Editing a minibinder against CheD

The target is the probable chemoreceptor glutamine deamidase CheD.

Target sequence: MSQAVNVGISDMKIVNVPNGLISYALGSCVGICIIDKAAKIAGMAHIMLPYNNNSDKSNVFKYADTGIDEMIRQMERLGGLRSRMIAKIAGGAKMFDIKGSSTIGNIGERNVAATKETLQKLKIKLFAEDVGLNYGRTITFDSVTGNLTIKSFGKDLKVI

Starting binder sequence: NEELENRVMGQLRLLLSYIQVKMVTEAVENAEGDPDEAEDRAYEDADKLRARLQKEAEEFLRSQ

In silico complex, binder last:
């Protein structure tokens, strides 16, 4: 795979085999990668917040619940089937060390929890994850193999 | 005031998420040399900016 489509913050892309997907600098955000090998499509979303509680229609991909739902719906329109889809996720780091009872310090953890809850409700198998901790991640998703390569700054590459 | 702290730091976190992604992405896309080196340098620069702005926000909040 020599070409990767960039997925920016609060955005989603779907590609056909053999194109890949890349998203840079995941801090507390979560990258959600879904593949249907039989349909030869892969999607990636880069979400910032756990739930779309105020019914924000201006950008559904900012939130885990609405972003994942819309990505799956778009994959279904392209011939995907939920029973064949598998997901891999990464991100959700704690980038701010804030003392006290502030909920802002755990937003990465909340993003991961909302992502897992949403995948479970939509019946998408979560096959692998690399989440939490305290460092940023760049992720590359291979539509041919379904491999998710994770570059964590100062660490060896990880493939899940 | 806990409410003020949450609003300031919450907005800072969102802004810094956008800035970091933009800084790293542009550095890789505009790299004339090794894009991995450009990515690493941009991430380090973004993290220094985050640390500086977090410190300034915390100092502002203490003065309230």
């Amino acid at each position: 795979m020599s070409q990767a489509v960039n997925v920016g913050i609060s955005d989603m892309k779907i590609v056909n085999v053999p194109n890949g997907l890349i998203s840079y600098a995941l801090g507390s955000c979560v990258g959600i990668c879904i593949i249907d090998k039989a349909a030869k499509i892969a999607g990636m979303a880069h979400i910032m917040l756990p739930y779309n509680n105020n019914s924000d229609k201006s950008n559904v991909f900012k939130y885990a619940d609405t972003g994942i739902d819309e990505m799956i719906r778009q994959m279904e329109r392209l011939g995907g089937l939920r029973s064949r889809m598998i997901a891999k996720i990464a991100g959700g780091a704690k980038m701010f060390d804030i003392k006290g009872s502030s909920t802002i310090g755990n937003i990465g953890e909340r993003n991961v929890a909302a992502t897992k809850e949403t995948l479970q409700k939509l019946k998408i198998k979560l096959f692998a994850e690399d989440v939490g901790l305290n460092y940023g991640r760049t992720i590359t998703f291979d539509s041919v193999t379904g491999n998710l390569t994770i570059k964590s700054f100062g660490k060896d590459l990880k493939v899940i | 005031n806990e409410e003020l702290e949450n609003r300031v730091m919450g907005q800072l976190r969102l802004l810094l998420s956008y800035i970091q992604v933009k800084m790293v992405t542009e550095a890789v896309e505009n790299a004339e040399g090794d894009p991995d080196e450009a990515e690493d340098r941009a991430y380090e620069d973004a993290d220094k900016l985050r640390a500086r702005l977090q410190k300034e926000a915390e100092e502002f909040l203490r003065s309230q």

All structures and binding effects here are computed rather than measured, and experiments might show something different.

1. As a variant of the starting design, which is the first template, G10W is predicted to be a weaker binder. Binder Gly10, in helix 1, only grazes target Ile104, whereas tryptophan lies against Leu49, Ile104 and Ile107. The added hydrophobic contact does not pay, perhaps because a side chain here hinders the helix's close approach. Gly10 stays.

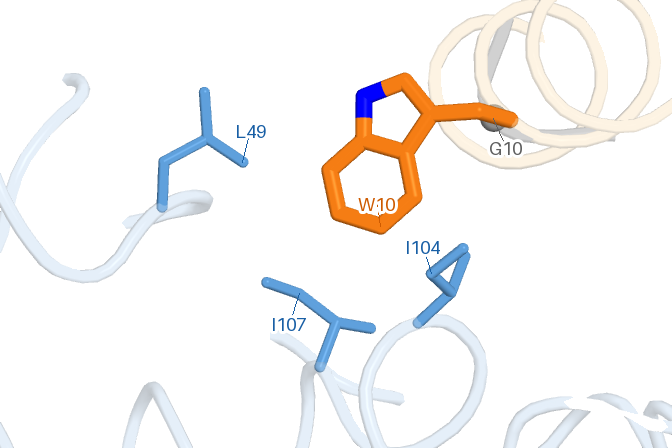
G10W beside target Leu49, Ile104 and Ile107, with the old side chain in gray, the new in orange and target residues in blue. Dashes in these pictures mark polar contacts in a single prediction; the discussion ignores those that don't recur across predictions.

2. Swapped into the template, Y18K does not appreciably alter predicted binding. Lysine at this helix 1 position rests on target Ile9 and Met48 as tyrosine does, suggesting that its hydrocarbon stem can stand in for the ring. The edit is not kept.

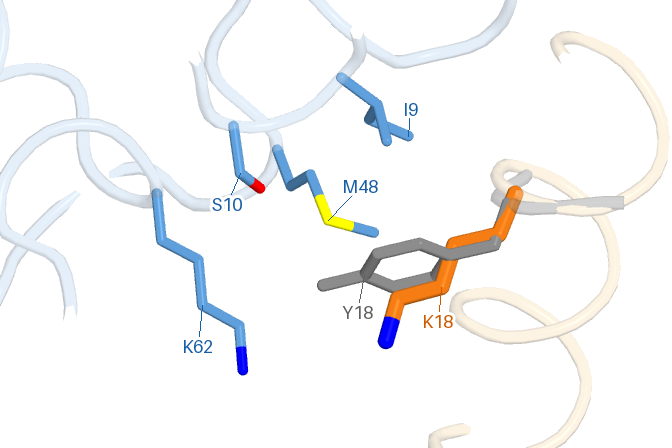
Y18K with target Ile9, Ser10, Met48 and Lys62.

3. The variant combining N6G, S17N and D47N looks like a better binder than the template in the model. In helix 1, Gly6 gives up a hydrogen bond to target Ser102, while Asn17 forms one to target Ser28, which the shorter serine hardly reaches. In helix 2, Asn47 brushes target Met95, where aspartate had no lasting contact. Binder Gln20 also gains a hydrogen bond to the backbone of target Ala25. The new bonds may explain the gain, but no edit can be credited alone. All three enter the template.

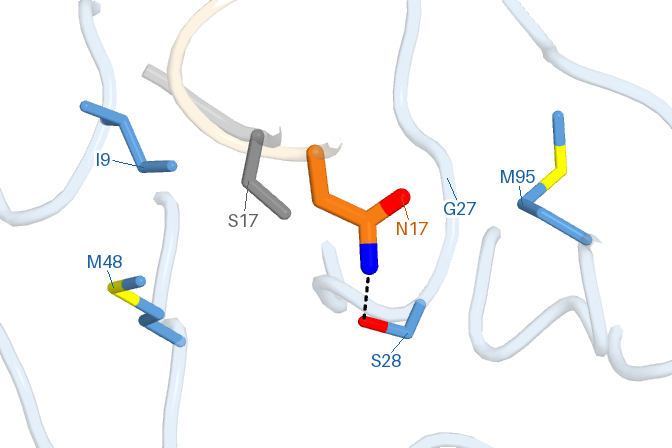
S17N with target Ile9, Gly27, Ser28, Met48 and Met95.

4. E58D is classed as neutral for predicted affinity. Binder Glu58, in helix 2, has no stable partner on the target, and aspartate only skims target Lys99. Keeping the charge at so peripheral a site seems to matter little, and the template is unchanged.

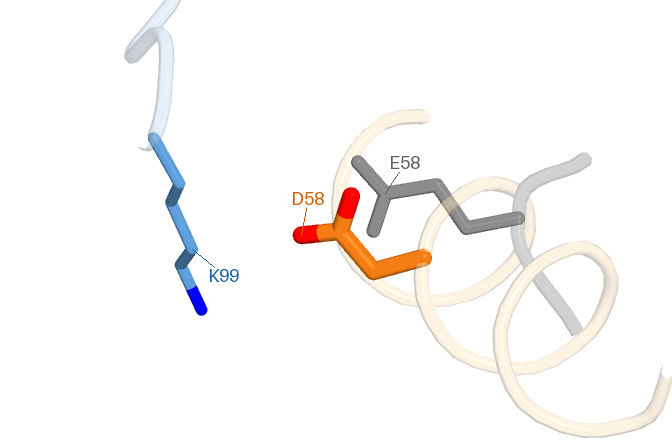
E58D with target Lys99.

5. With L14M in place, the target is predicted to be engaged worse than by the template. Both side chains reach from helix 1 to target Met48 and Leu49, so the contacts do not explain the loss. Branched leucine may fit this patch better than flexible methionine, and it is retained.

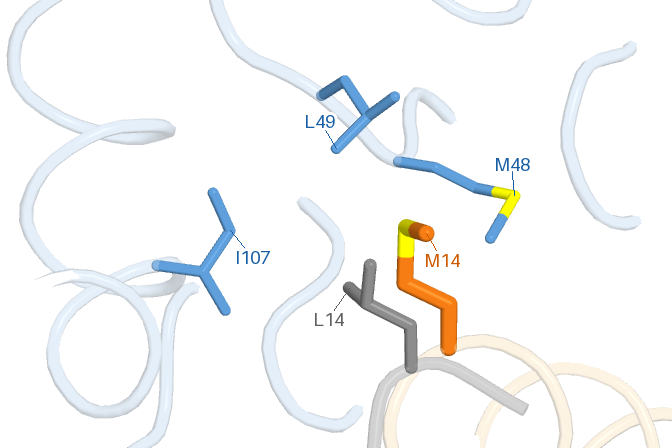
L14M with target Met48, Leu49 and Ile107.

6. Next to the template, the L14W variant is predicted to bind far worse. Tryptophan still meets target Met48 and Leu49 and extends to Ile107. Taken with methionine, this suggests that the site depends on leucine's size and shape as well as its hydrophobicity. The edit is dropped.

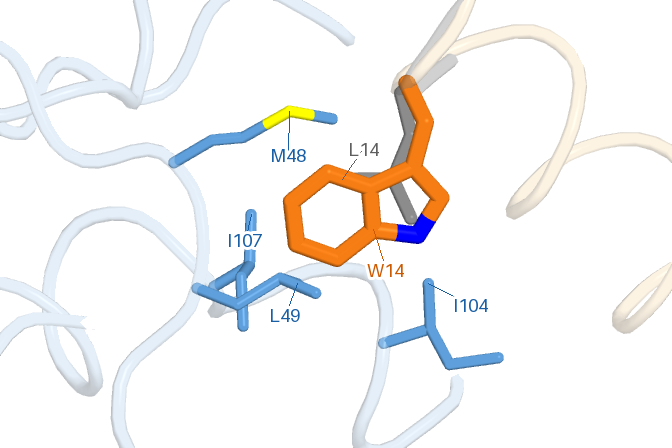
L14W with target Met48, Leu49, Ile104 and Ile107.

7. As a variant of the template, the combination of E39M, Y43I and Q54V is predicted to be a much weaker binder. All three lie in helix 2. In the template, binder Glu39 forms a salt bridge with target Lys151 and a hydrogen bond with Thr138. Binder Tyr43 bonds to the backbone of target Gly136 and leans on Phe153, while binder Gln54 grazes target Phe96. The variant cannot be placed reliably on the target, so its contacts are unknown. It is discarded.

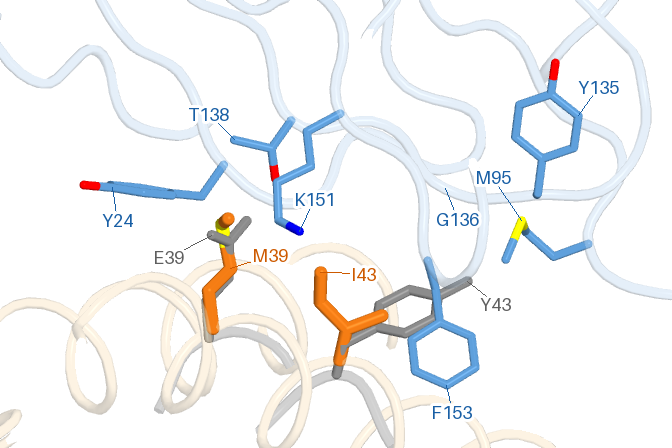
E39M and Y43I with target Tyr24, Gly136, Thr138, Lys151 and Phe153.

8. Swapped into the template alone, E39M severely impairs predicted binding. Again no trustworthy complex emerges. Methionine can supply neither the salt bridge to target Lys151 nor a comparable hydrogen bond to Thr138, which probably anchor helix 2. This edit is enough to produce a loss like that in step 7, though that does not clear the other two. Glu39 stays.

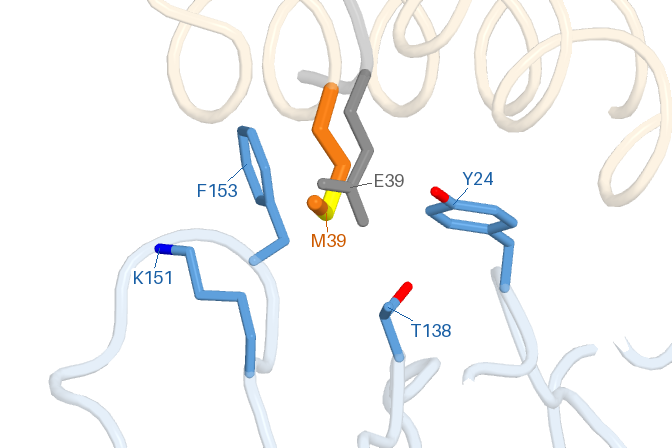
E39M with target Tyr24, Thr138, Lys151 and Phe153.

9. The variant carrying L14K, V24E and Y43F looks like a far worse binder in the model, and its position on the target is uncertain. Two edits put charges on hydrophobic contacts of helix 1: binder Leu14 normally meets target Met48 and Leu49, and binder Val24 meets target Tyr24 and Ala25. The third removes the hydroxyl of binder Tyr43. The cost of burying charge is a plausible cause, but this step does not separate the edits. None is kept.

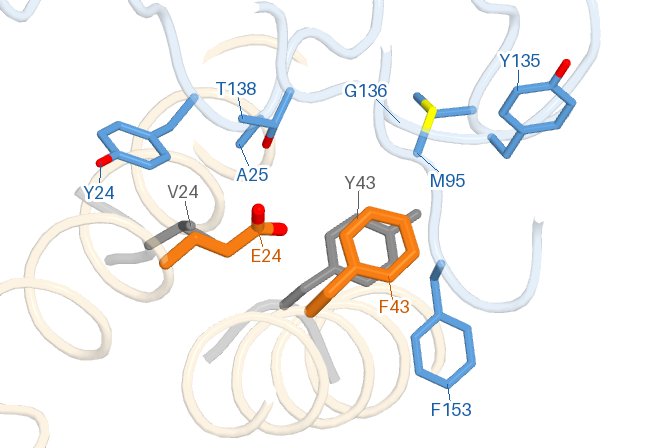
Y43F and V24E with target Tyr24, Ala25, Gly136, Thr138 and Phe153.

10. D40M is classed as strongly reducing predicted affinity. Binder Asp40, in helix 2, forms a salt bridge with target Lys151, whereas methionine makes only glancing contact with target Phe153. The lysine appears to favor acidic partners at both binder positions 39 and 40, and the template keeps both.

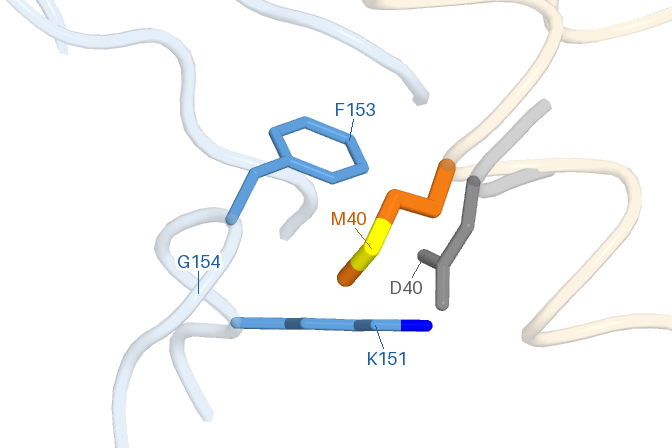
D40M with target Lys151, Phe153 and Gly154.

11. With Q54V in place, the target is predicted to be engaged about as well as by the template. A faint contact with target Phe96 gives way to a faint one with Ile98. This edit therefore probably contributes little to the loss in step 7. It is not adopted.

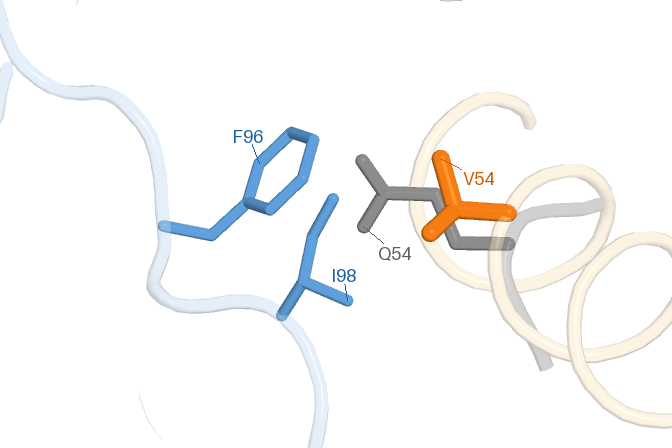
Q54V with target Phe96 and Ile98.

12. Next to the template, the R13D variant is predicted to bind better. Binder Arg13, in helix 1, lies along target Phe96 and Ile98. Aspartate keeps the Phe96 contact, meets Ile107 and forms a hydrogen bond with target Ser28. Binder Met9 now settles against target Ile98, and binder Leu12 and Leu16 against target Phe96. The shorter side chain may thus add a polar anchor while letting the target loop draw closer. R13D joins the template.

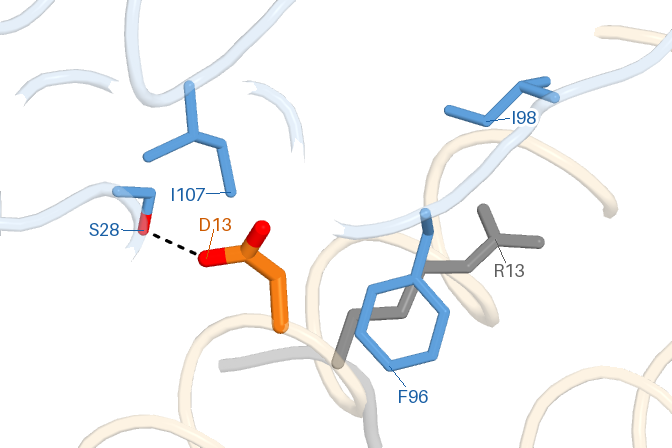
R13D with target Ser28, Phe96, Ile98 and Ile107.

13. As a variant of this template, the combination of T25V, R50I and Q54I is expected to be a much weaker binder. Binder Thr25, in helix 1, normally touches target Tyr24. In helix 2, Arg50 and Gln54 by now flank target Phe96 and bond to the backbone of target Met95 and Asp97, respectively. Isoleucine side chains cannot make those bonds, which may explain the loss, but the variant yields no dependable complex and no edit is isolated. All three are set aside.

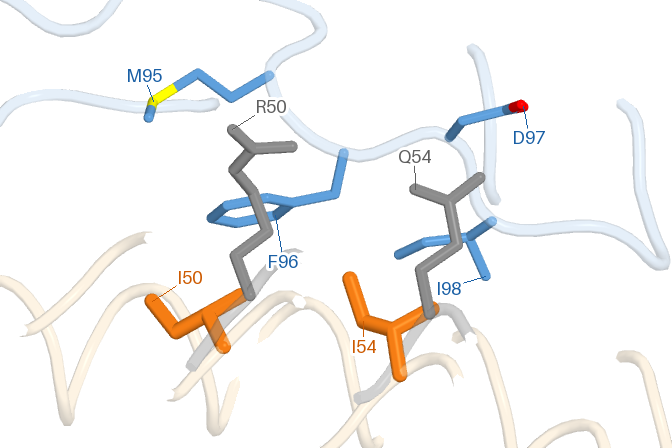
Q54I and R50I with target Met95, Phe96, Asp97 and Ile98.

14. Swapped into the template, D40P impairs modelled binding. Proline sits against target Phe153 but, like methionine, forfeits the salt bridge to target Lys151. It may also strain helix 2, although the missing charge is the explanation that fits both replacements. Asp40 remains.

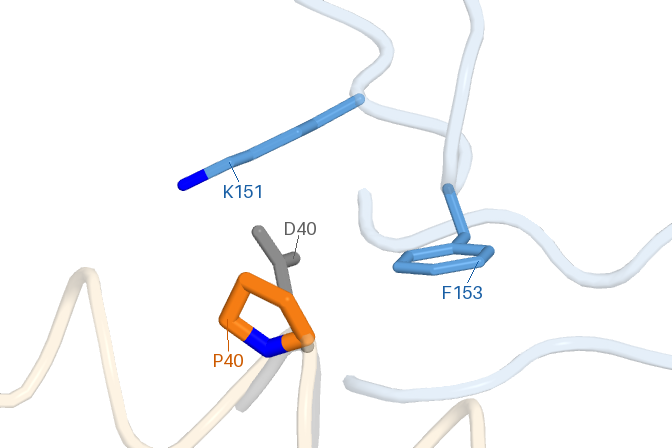
D40P with target Lys151 and Phe153.

15. The L16F variant looks like a better binder than the template in the prediction. Binder Leu16, in helix 1, contacts target Phe96, while phenylalanine covers both Met95 and Phe96. A broad ring plausibly suits these sulfur-bearing and aromatic neighbors. Farther away, binder Glu2 and Glu5 gain hydrogen bonds to the backbone of target Ser101 and Lys99, respectively. L16F is carried forward.

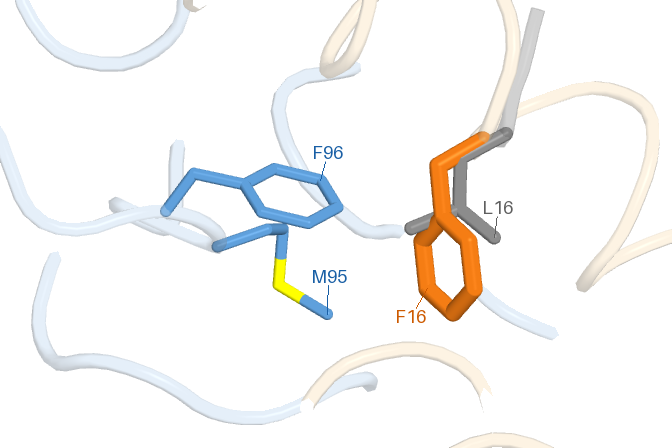
L16F with target Met95 and Phe96.

16. G10I is classed as reducing predicted affinity. Binder Gly10 now lightly touches target Gly105 and Ile107, and isoleucine manages only marginal contact with target Ile104 and Arg110. Binder Glu2 also loses its hydrogen bonds to target Ser101. As with tryptophan, bulk here may disturb the fit between helix and loop. Glycine is retained.

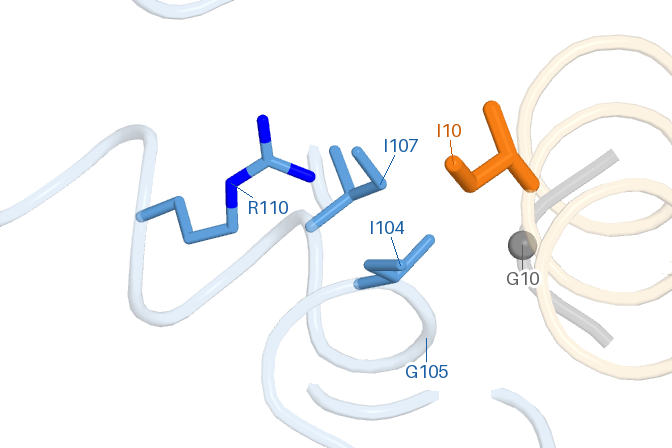
G10I with target Ile104, Gly105, Ile107 and Arg110.

17. With Y43F in place, the target is predicted to be engaged about as well as by the template. Binder Tyr43 now forms hydrogen bonds with target Ala25 and Thr138. Phenylalanine loses these but keeps the ring against target Ala25, Gly136 and Phe153. The hydroxyl seems dispensable here, which points toward the charged edits as the trouble in step 9, although that template was different. Tyr43 stays.

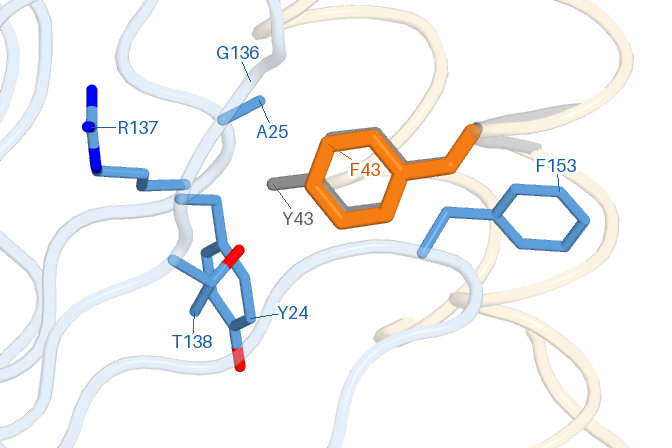
Y43F with target Ala25, Gly136, Thr138 and Phe153.

The best design carries N6G, R13D, L16F, S17N and D47N, and is predicted to bind far better than the starting design.

Final binder sequence: NEELEGRVMGQLDLLFNYIQVKMVTEAVENAEGDPDEAEDRAYEDANKLRARLQKEAEEFLRSQ

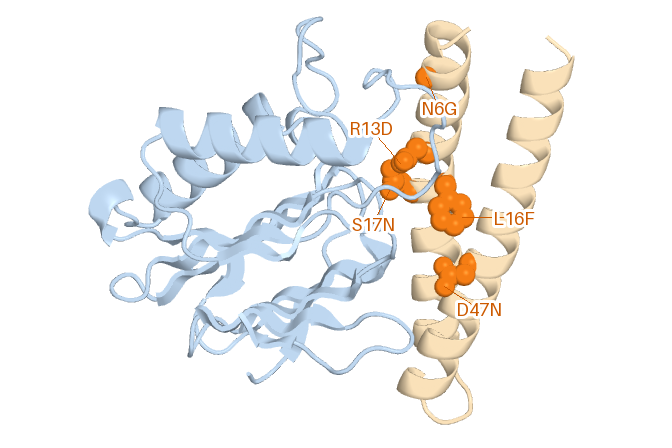
The whole final complex, with the target in pale blue, the binder in pale orange and side chains that differ from the start as orange spheres.

In helix 1 of the binder, the predictions favor short polar side chains that bond to target Ser28: Asp13, and Asn17, whose benefit is seen only alongside other edits. They also favor an aromatic ring at position 16 against target Met95 and Phe96, leucine at 14 against target Met48 and Leu49, and glycine at 10.

In helix 2, they favor acidic residues at 39 and 40 facing target Lys151. Position 43 accepts either tyrosine or phenylalanine. Binder Arg50 and Gln54, which bond to the target backbone around Phe96, seem worth keeping, though the evidence is a combined edit and valine at 54 is neutral in an earlier template. Binder positions 18 and 58 tolerate the replacements tried.

The predictions argue against bulk at binder position 10, methionine or tryptophan at 14, loss of either acid at 39 or 40 and, less certainly, charge at the hydrophobic positions 14 and 24.